# Designing a minibinder against a Bacteroidota DUF4382 protein

The binder covers a largely β-sheet surface on a DUF4382 domain-containing protein from Bacteroidota. One strand of this 83-residue minibinder pairs with a target strand, while its helix lies across the sheet and reaches a short target helix.

Target: MKDSLTLLSLLLFVLSFTGCANNDPSINATRLRINLTDAATLVVSEFNVDIQKIEVATTDNTSDEEKWTTLDFNGGVFDVLPLSNGKSKQITDQYFPAGVMRKIKITFGNNSTLATSTGVKPLVLDPEVKDGVVVEVNTNLYANYVTSIMVDINAALSFYELNGNYFFKPVLRVFPETFGGSLKGYALPLEAAPVVVIVKDEDTLLTLPERSDGMFLFKGLKEGDWKILVYSTTDLGYRDTLFVDTVFTGKTRELKSKIVLKR

Starting binder: MRRRRRVIRRFRRRFRVRGKIVEIEIDEDEEGIFDVRISIRREGSSRPFRLRRSIEILSSEPEDIVEVIEAIARSLARRVVPS

This is the structural model for those sequences.
Amino acid sequence: MKDSLTLLSLLLFVLSFTGCANNDPSINATRLRINLTDAATLVVSEFNVDIQKIEVATTDNTSDEEKWTTLDFNGGVFDVLPLSNGKSKQITDQYFPAGVMRKIKITFGNNSTLATSTGVKPLVLDPEVKDGVVVEVNTNLYANYVTSIMVDINAALSFYELNGNYFFKPVLRVFPETFGGSLKGYALPLEAAPVVVIVKDEDTLLTLPERSDGMFLFKGLKEGDWKILVYSTTDLGYRDTLFVDTVFTGKTRELKSKIVLKR
Amino acid sequence: MRRRRRVIRRFRRRFRVRGKIVEIEIDEDEEGIFDVRISIRREGSSRPFRLRRSIEILSSEPEDIVEVIEAIARSLARRVVPS
Repeated sequence: MKDSLTLLSLLLFVLSFTGCANNDPSINATRLRINLTDAATLVVSEFNVDIQKIEVATTDNTSDEEKWTTLDFNGGVFDVLPLSNGKSKQITDQYFPAGVMRKIKITFGNNSTLATSTGVKPLVLDPEVKDGVVVEVNTNLYANYVTSIMVDINAALSFYELNGNYFFKPVLRVFPETFGGSLKGYALPLEAAPVVVIVKDEDTLLTLPERSDGMFLFKGLKEGDWKILVYSTTDLGYRDTLFVDTVFTGKTRELKSKIVLKR
Repeated sequence: MRRRRRVIRRFRRRFRVRGKIVEIEIDEDEEGIFDVRISIRREGSSRPFRLRRSIEILSSEPEDIVEVIEAIARSLARRVVPS
């Protein structure tokens, strides 16, 4: 009698551990994470983005018919400027059926703002994005795998001013965390307060190097040659520097030498 | 006064972004230093925002400066233009 009760208790304990995942993640599911990141900008100290809803369009192996699913995301306002140089904020984490993610749709609210030197400016949604922004992703959602999707909001291109009003027209870059390559380096001297801009084709990315050591990092870069501009934001007389370097898929290109601006 | 460096090549671009006129002038001197001037004005305004940069190329073609500067100028013109 006591041994049977002890065995049942151990069995229940084991089943409790194995049953922690409420949506049964062992059946054809991925763990889908959406991470928010940014390409920094020069003209603002905060870029607060109101995100209301995230939807994904998926297909399975049996059909080309896209199925839209709303992710478990409660919405919120996020300052995206700190989310640079490899930093990101996870905003969703859920089990999701395996398949292929074809598209992501992000719906923005009306509470986005900019913090500028002259105060906090409300951002009015551009009419073209009132119903959300759709981006093609085309990535596999493998069962028993963690799929992390990066949503990069290009701060430099995502707002504009017209007739004294500020408008939000998001320019998004969406990629699996494993997509492409990375570029890492150091921009110095720190007194120059350098900025790094990289350009390939229609892609323009910008970051502010870390104030502590000048480190900068770009992720999710298409393979090939990137044009790299490092410039000073000070009036101390430093010249800007332009060079080209190559990014390879699956690798972090770390520049061989620190980029030291001259005067 | 120091001697002025001879300009050996010029690049010019002009385009519109969101009701603003962007003008870019880039002068390459004989020592390979690029003098970059950007002017952004709102249509109907007589006062442009101006930016001037001195750029040294380490391992790229001169035309690469034009591409990068145009990308930056578009970014600036989309966000805020001085009155």

The structures here are computed models, so read every effect on binding as a prediction rather than a measurement. Each mutant is built from the baseline, the best design so far, and compared with it.

## The paired strand and the helix

S54A sits in the binder's fourth strand, where serine rests against target R239 and makes a backbone hydrogen bond with D240. The predicted verdict is detrimental. Alanine keeps the backbone bond but loses the R239 contact, which may explain the cost.

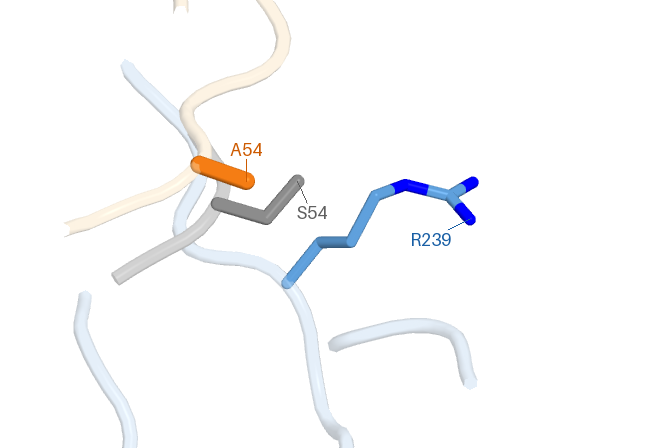
S54A beside target R239, with the old side chain in gray, the new one in orange and target residues in blue. Here and below, any dashes link polar atoms that lie close in one sampled model; the description keeps to bonds found in a majority of the models.

E67R changes a helix glutamate that lies against target V199 and forms a salt bridge with K227. For binding, it is predicted to be very harmful. The mutant has no reliable docked structure, so its contacts are unknown, but a positive charge facing K227 probably turns attraction into repulsion.

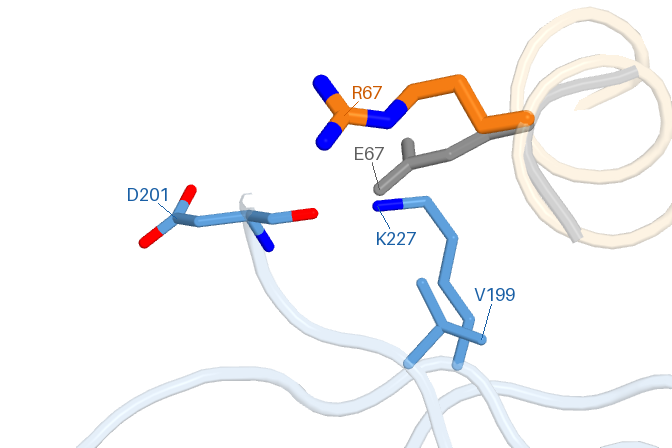
E67R overlaid on the earlier design's pose, near target V199, D201 and K227.

## The C-terminal end of the helix

R79Q replaces an arginine that touches target V43, A156 and F159 and hydrogen-bonds to T41 and the A156 backbone. With it, the modelled complex is much tighter, and this becomes the baseline. Glutamine keeps those contacts and adds hydrogen bonds to the backbone of A155 and F159, while binder S75 settles against A156. A shorter, neutral amide, able to both donate and accept hydrogen bonds, seems to fit this spot better.

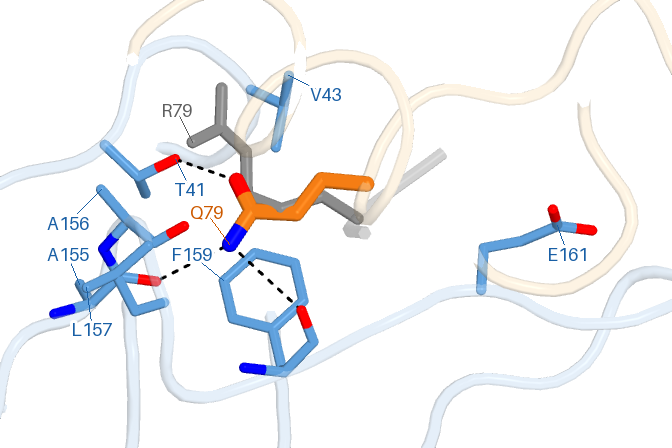
R79Q among target T41, V43, A155, A156 and F159.

V81L lies just past the helix, where valine touches target E161. This mutant is expected to engage the target less tightly than the baseline does. Leucine also reaches Y166, but binder S75 loses its packing on A156, and Q79 its bond to F159. The longer side chain may nudge the helix end out of place.

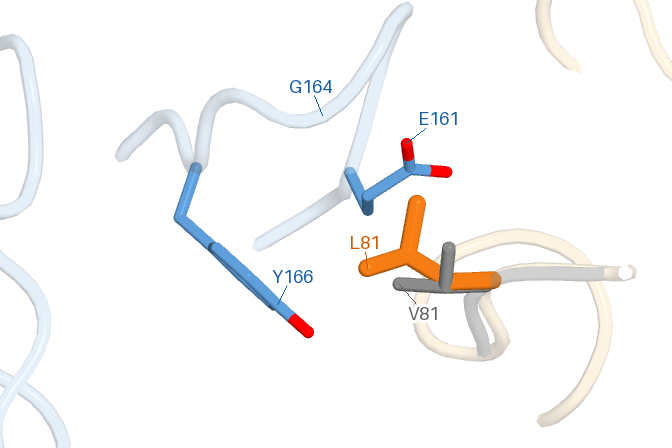
V81L near target E161, G164 and Y166.

## Around K227, R239 and D240

E67D and A71G come together, changing the binder glutamate on target V199 and K227 and the alanine on T204. So mutated, the binder is predicted to bind far less strongly. Aspartate keeps the salt bridge but loses the packing, and glycine hardly reaches T204. Glycine also tends to destabilize helices, though neither mutation can be blamed individually.

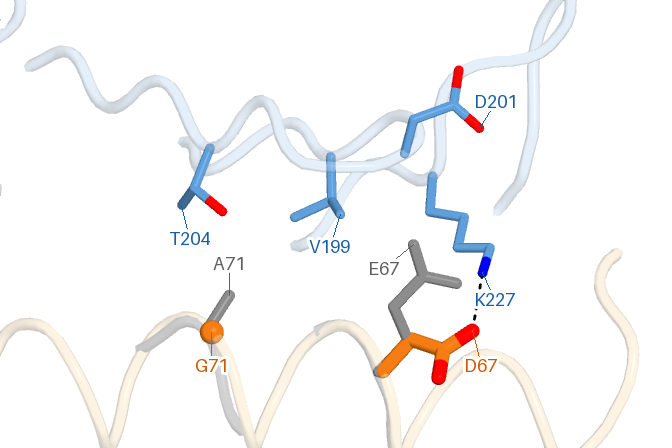
E67D and A71G facing target V199, T204 and K227.

R53Q alters a strand arginine that contacts target Y231, hydrogen-bonds to the S232 backbone and pairs with the charge of D240. The computed verdict is strongly detrimental. Glutamine still bonds to S232 and touches D240, but the salt bridge and Y231 contact disappear. Elsewhere, binder V68 leaves L242, Q79 loses its F159 bond, and R5 comes near the similarly charged R239. The salt bridge probably helps hold the whole binder in position.

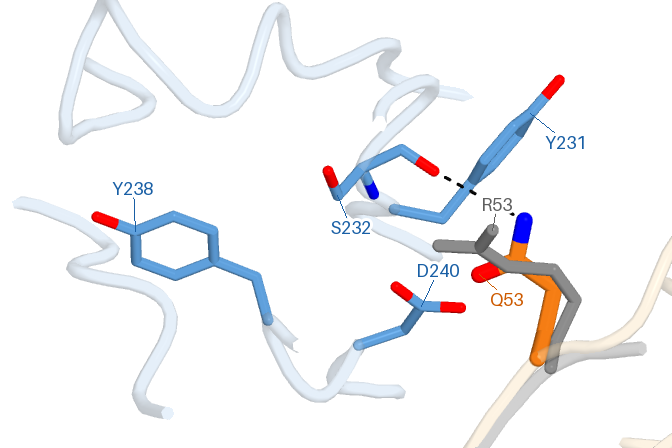
R53Q with target Y231, S232, Y238 and D240.

D64N changes the other helix acid that rests on target K227 and forms a salt bridge with it. In the prediction, it harms binding badly. Asparagine still touches the lysine but cannot pair with its charge. Again, binder V68 loses L242 and R5 approaches R239. Since the two side chains are nearly the same size, charge is the likely difference.

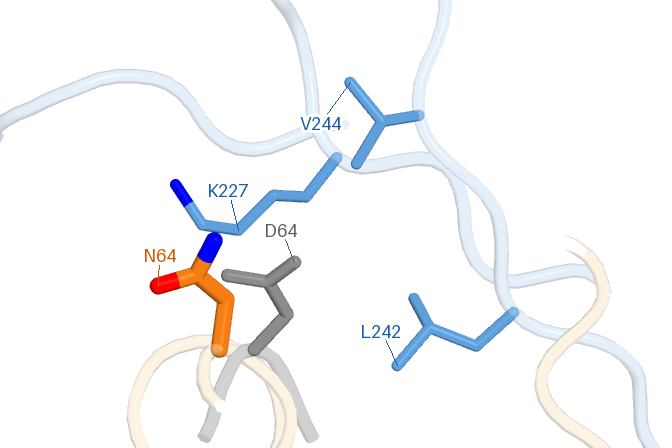
D64N near target K227, L242 and V244.

S54Y returns to the strand serine, which in this baseline makes only its backbone bond to target D240. When tyrosine is introduced, the modelled complex is about as tight as before, and serine stays. The backbone bond survives and the ring adds no contact. There seems to be room for bulk here, but little reward for it.

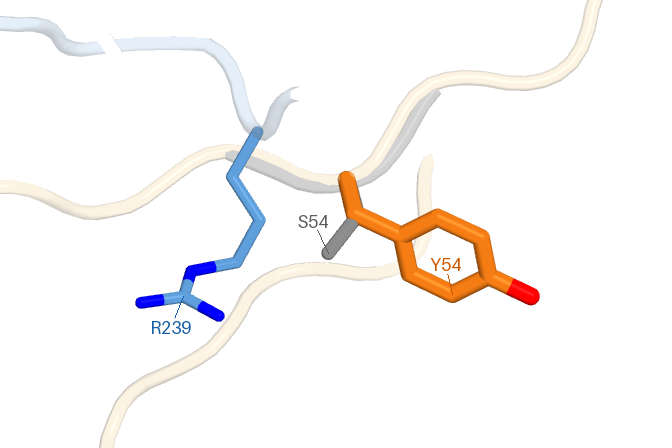
S54Y beside target R239.

E56Y replaces a binder glutamate that lies against target R239, forms a salt bridge with it, and makes backbone bonds to D240 and L242. The mutant is predicted to engage the target much less tightly than the baseline does. The backbone bonds remain and binder K20 gains a bond to the E161 backbone, but both R239 interactions vanish. Those losses, or a poorly accommodated ring, could be responsible.

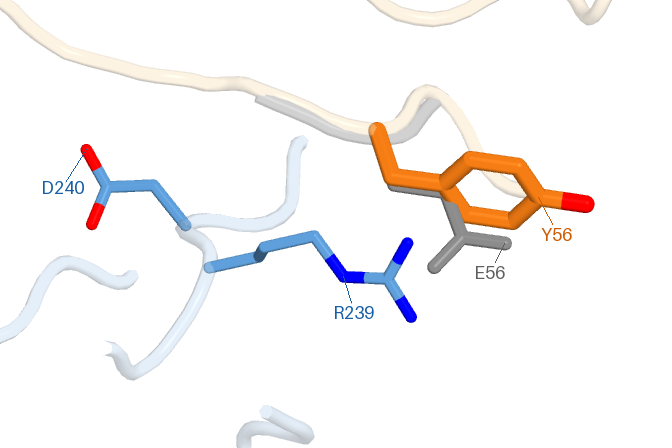
E56Y next to target R239 and D240.

D64R swaps the binder aspartate paired with target K227 for arginine. With this mutation, the binder is expected to bind far less strongly. The model cannot place it on the target with confidence, leaving no contacts to interpret. Taken with D64N, the result suggests that K227 needs an acidic partner here.

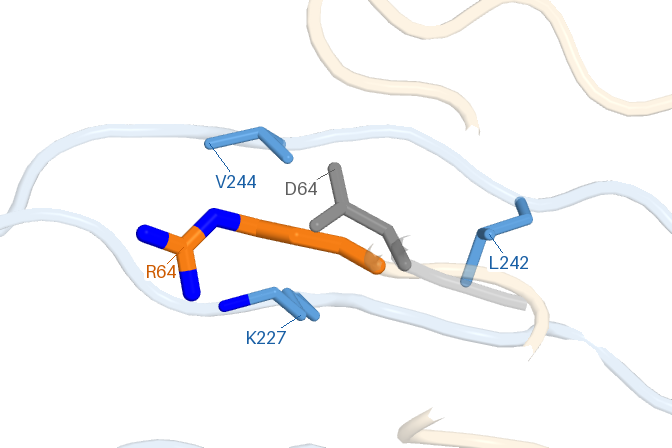
D64R overlaid on the earlier design's pose, near target K227, L242 and V244.

## The target's short helix and E161

S75I changes a helix serine that touches target A156 and hydrogen-bonds to its backbone. The predicted verdict is beneficial, making this the new baseline. Isoleucine gives up the hydrogen bond and packs against both A156 and L157. Binder Q79 loses its A156 packing and its bonds to A155 and F159, so covering this hydrophobic patch apparently outweighs those contacts.

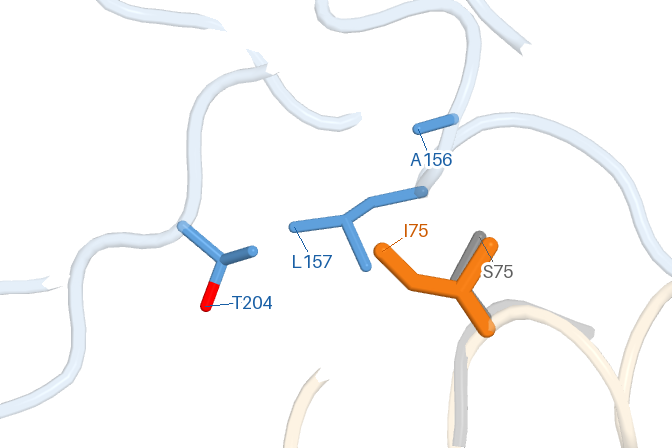
S75I by target A156, L157 and T204.

R42Y and I72V come as a pair. In the binder's third strand, R42 forms a salt bridge with target E161, while I72 in the helix rests on V197. For binding, the pair is predicted to be beneficial, and both are carried forward. Tyrosine hydrogen-bonds to E161 and lies along E161, L162 and N163, while valine keeps the V197 contact. Binder R18 also gains a salt bridge with D126, K20 packs against E161, and R53 against S232. The ring's broader contact is a plausible cause, but neither mutation is tested alone.

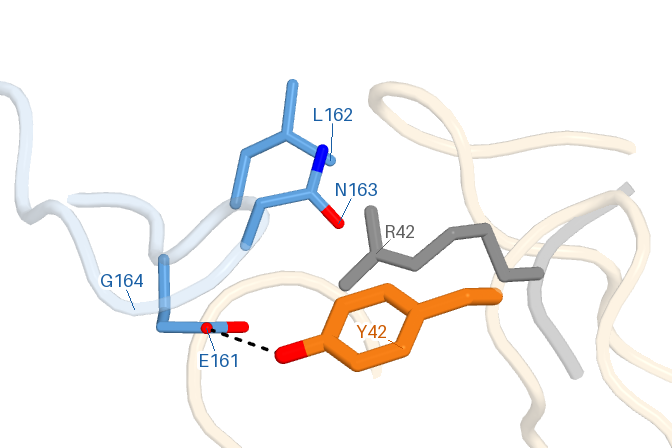
R42Y alongside target E161, L162, N163 and G164.

A71P and I75D both alter the binder helix, where alanine touches target T204 and isoleucine now contacts A156, L157 and L206. When they are introduced, the modelled complex is much weaker. Proline still touches T204, but aspartate loses L206, and binder K20 and Y42 lose packing around E161. Proline can distort a helix and a charge suits a hydrophobic patch poorly, so either or both could be at fault.

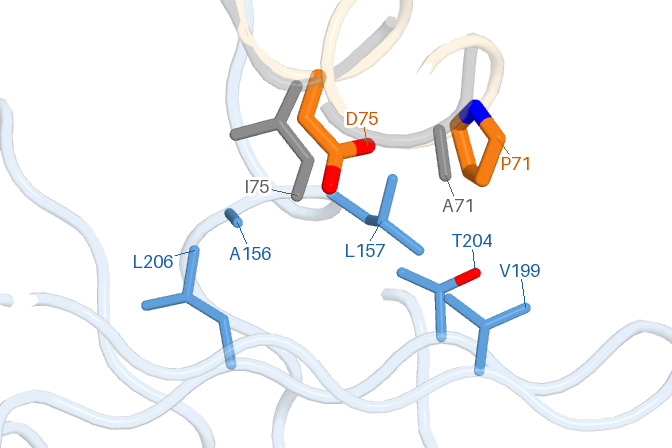
I75D and A71P opposite target A156, L157, T204 and L206.

## The strand edge and a binder loop

E56S revisits the strand glutamate, which in this baseline touches target R239 without a salt bridge and keeps its backbone bonds to D240 and L242. The mutant is expected to engage the target about as tightly as the baseline does, and is not kept. Serine retains only the backbone bonds. That hints that bulk was the trouble with tyrosine, although the two were tested on different baselines.

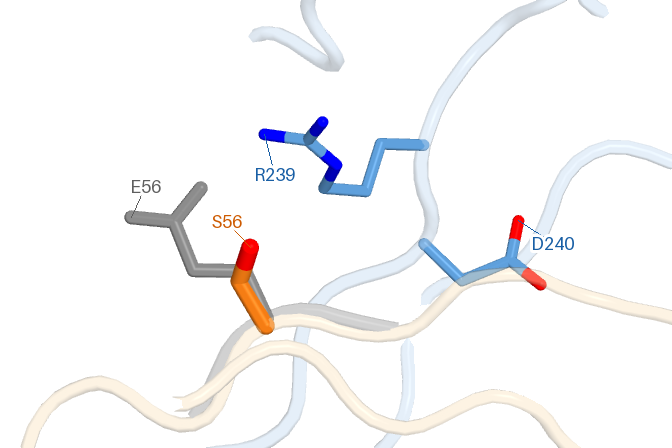
E56S next to target R239 and D240.

R18W changes a loop arginine that forms a salt bridge with target D126, touches Y160 and sits near the positive K169. So mutated, the binder is predicted to bind about as strongly, and arginine stays. Tryptophan keeps the Y160 contact and removes both the attraction and the repulsion, which may cancel out. Elsewhere, binder R78 gains a bond to the L157 backbone and Y42 loses L162.

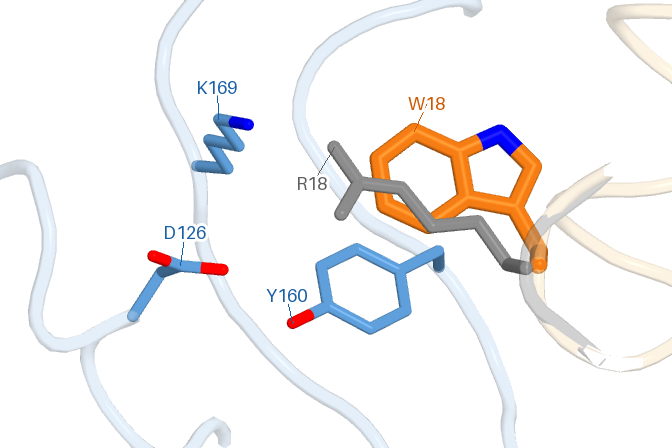
R18W among target D126, Y160 and K169.

## The whole interface

The best design carries R42Y, I72V, S75I and R79Q. It is predicted to bind far better than the starting binder, with a confidently modelled interface.

Final binder: MRRRRRVIRRFRRRFRVRGKIVEIEIDEDEEGIFDVRISIRYEGSSRPFRLRRSIEILSSEPEDIVEVIEAVARILARQVVPS

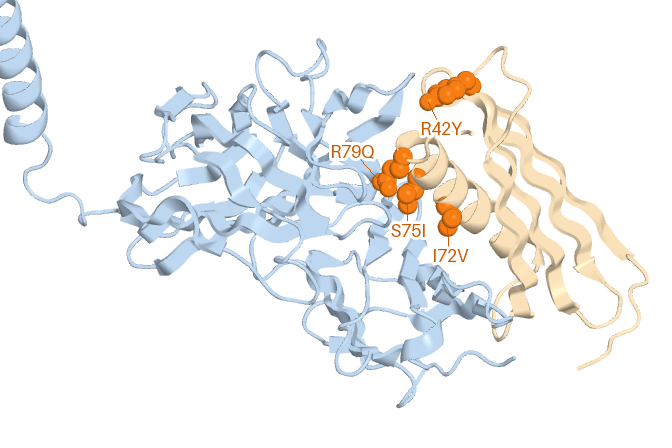
The final complex, with the target in pale blue, the binder in pale orange and the side chains that differ from the start as orange spheres.

The predictions favor a binder that pairs its strand backbone with target D240 and L242, supplies arginine at 53 for D240, and offers K227 both an aspartate at 64 and a glutamate at 67. Binder I55, I57, I65 and V68, never varied here, cover the hydrophobic surface at target L229 and L242.

Farther along, the models prefer isoleucine at 75 against target A156, L157 and L206, and neutral glutamine at 79 by T41. Tyrosine at 42 beside target E161 is favored together with valine at 72. Binder position 18 tolerates tryptophan, 54 tolerates tyrosine and 56 tolerates serine, all without predicted gain.

The predictions argue against positive charge opposite target K227, neutralizing binder 53 or 64, alanine at 54, tyrosine at 56 and leucine at 81. Glycine or proline at 71 also looks risky, though each is seen only alongside a second mutation.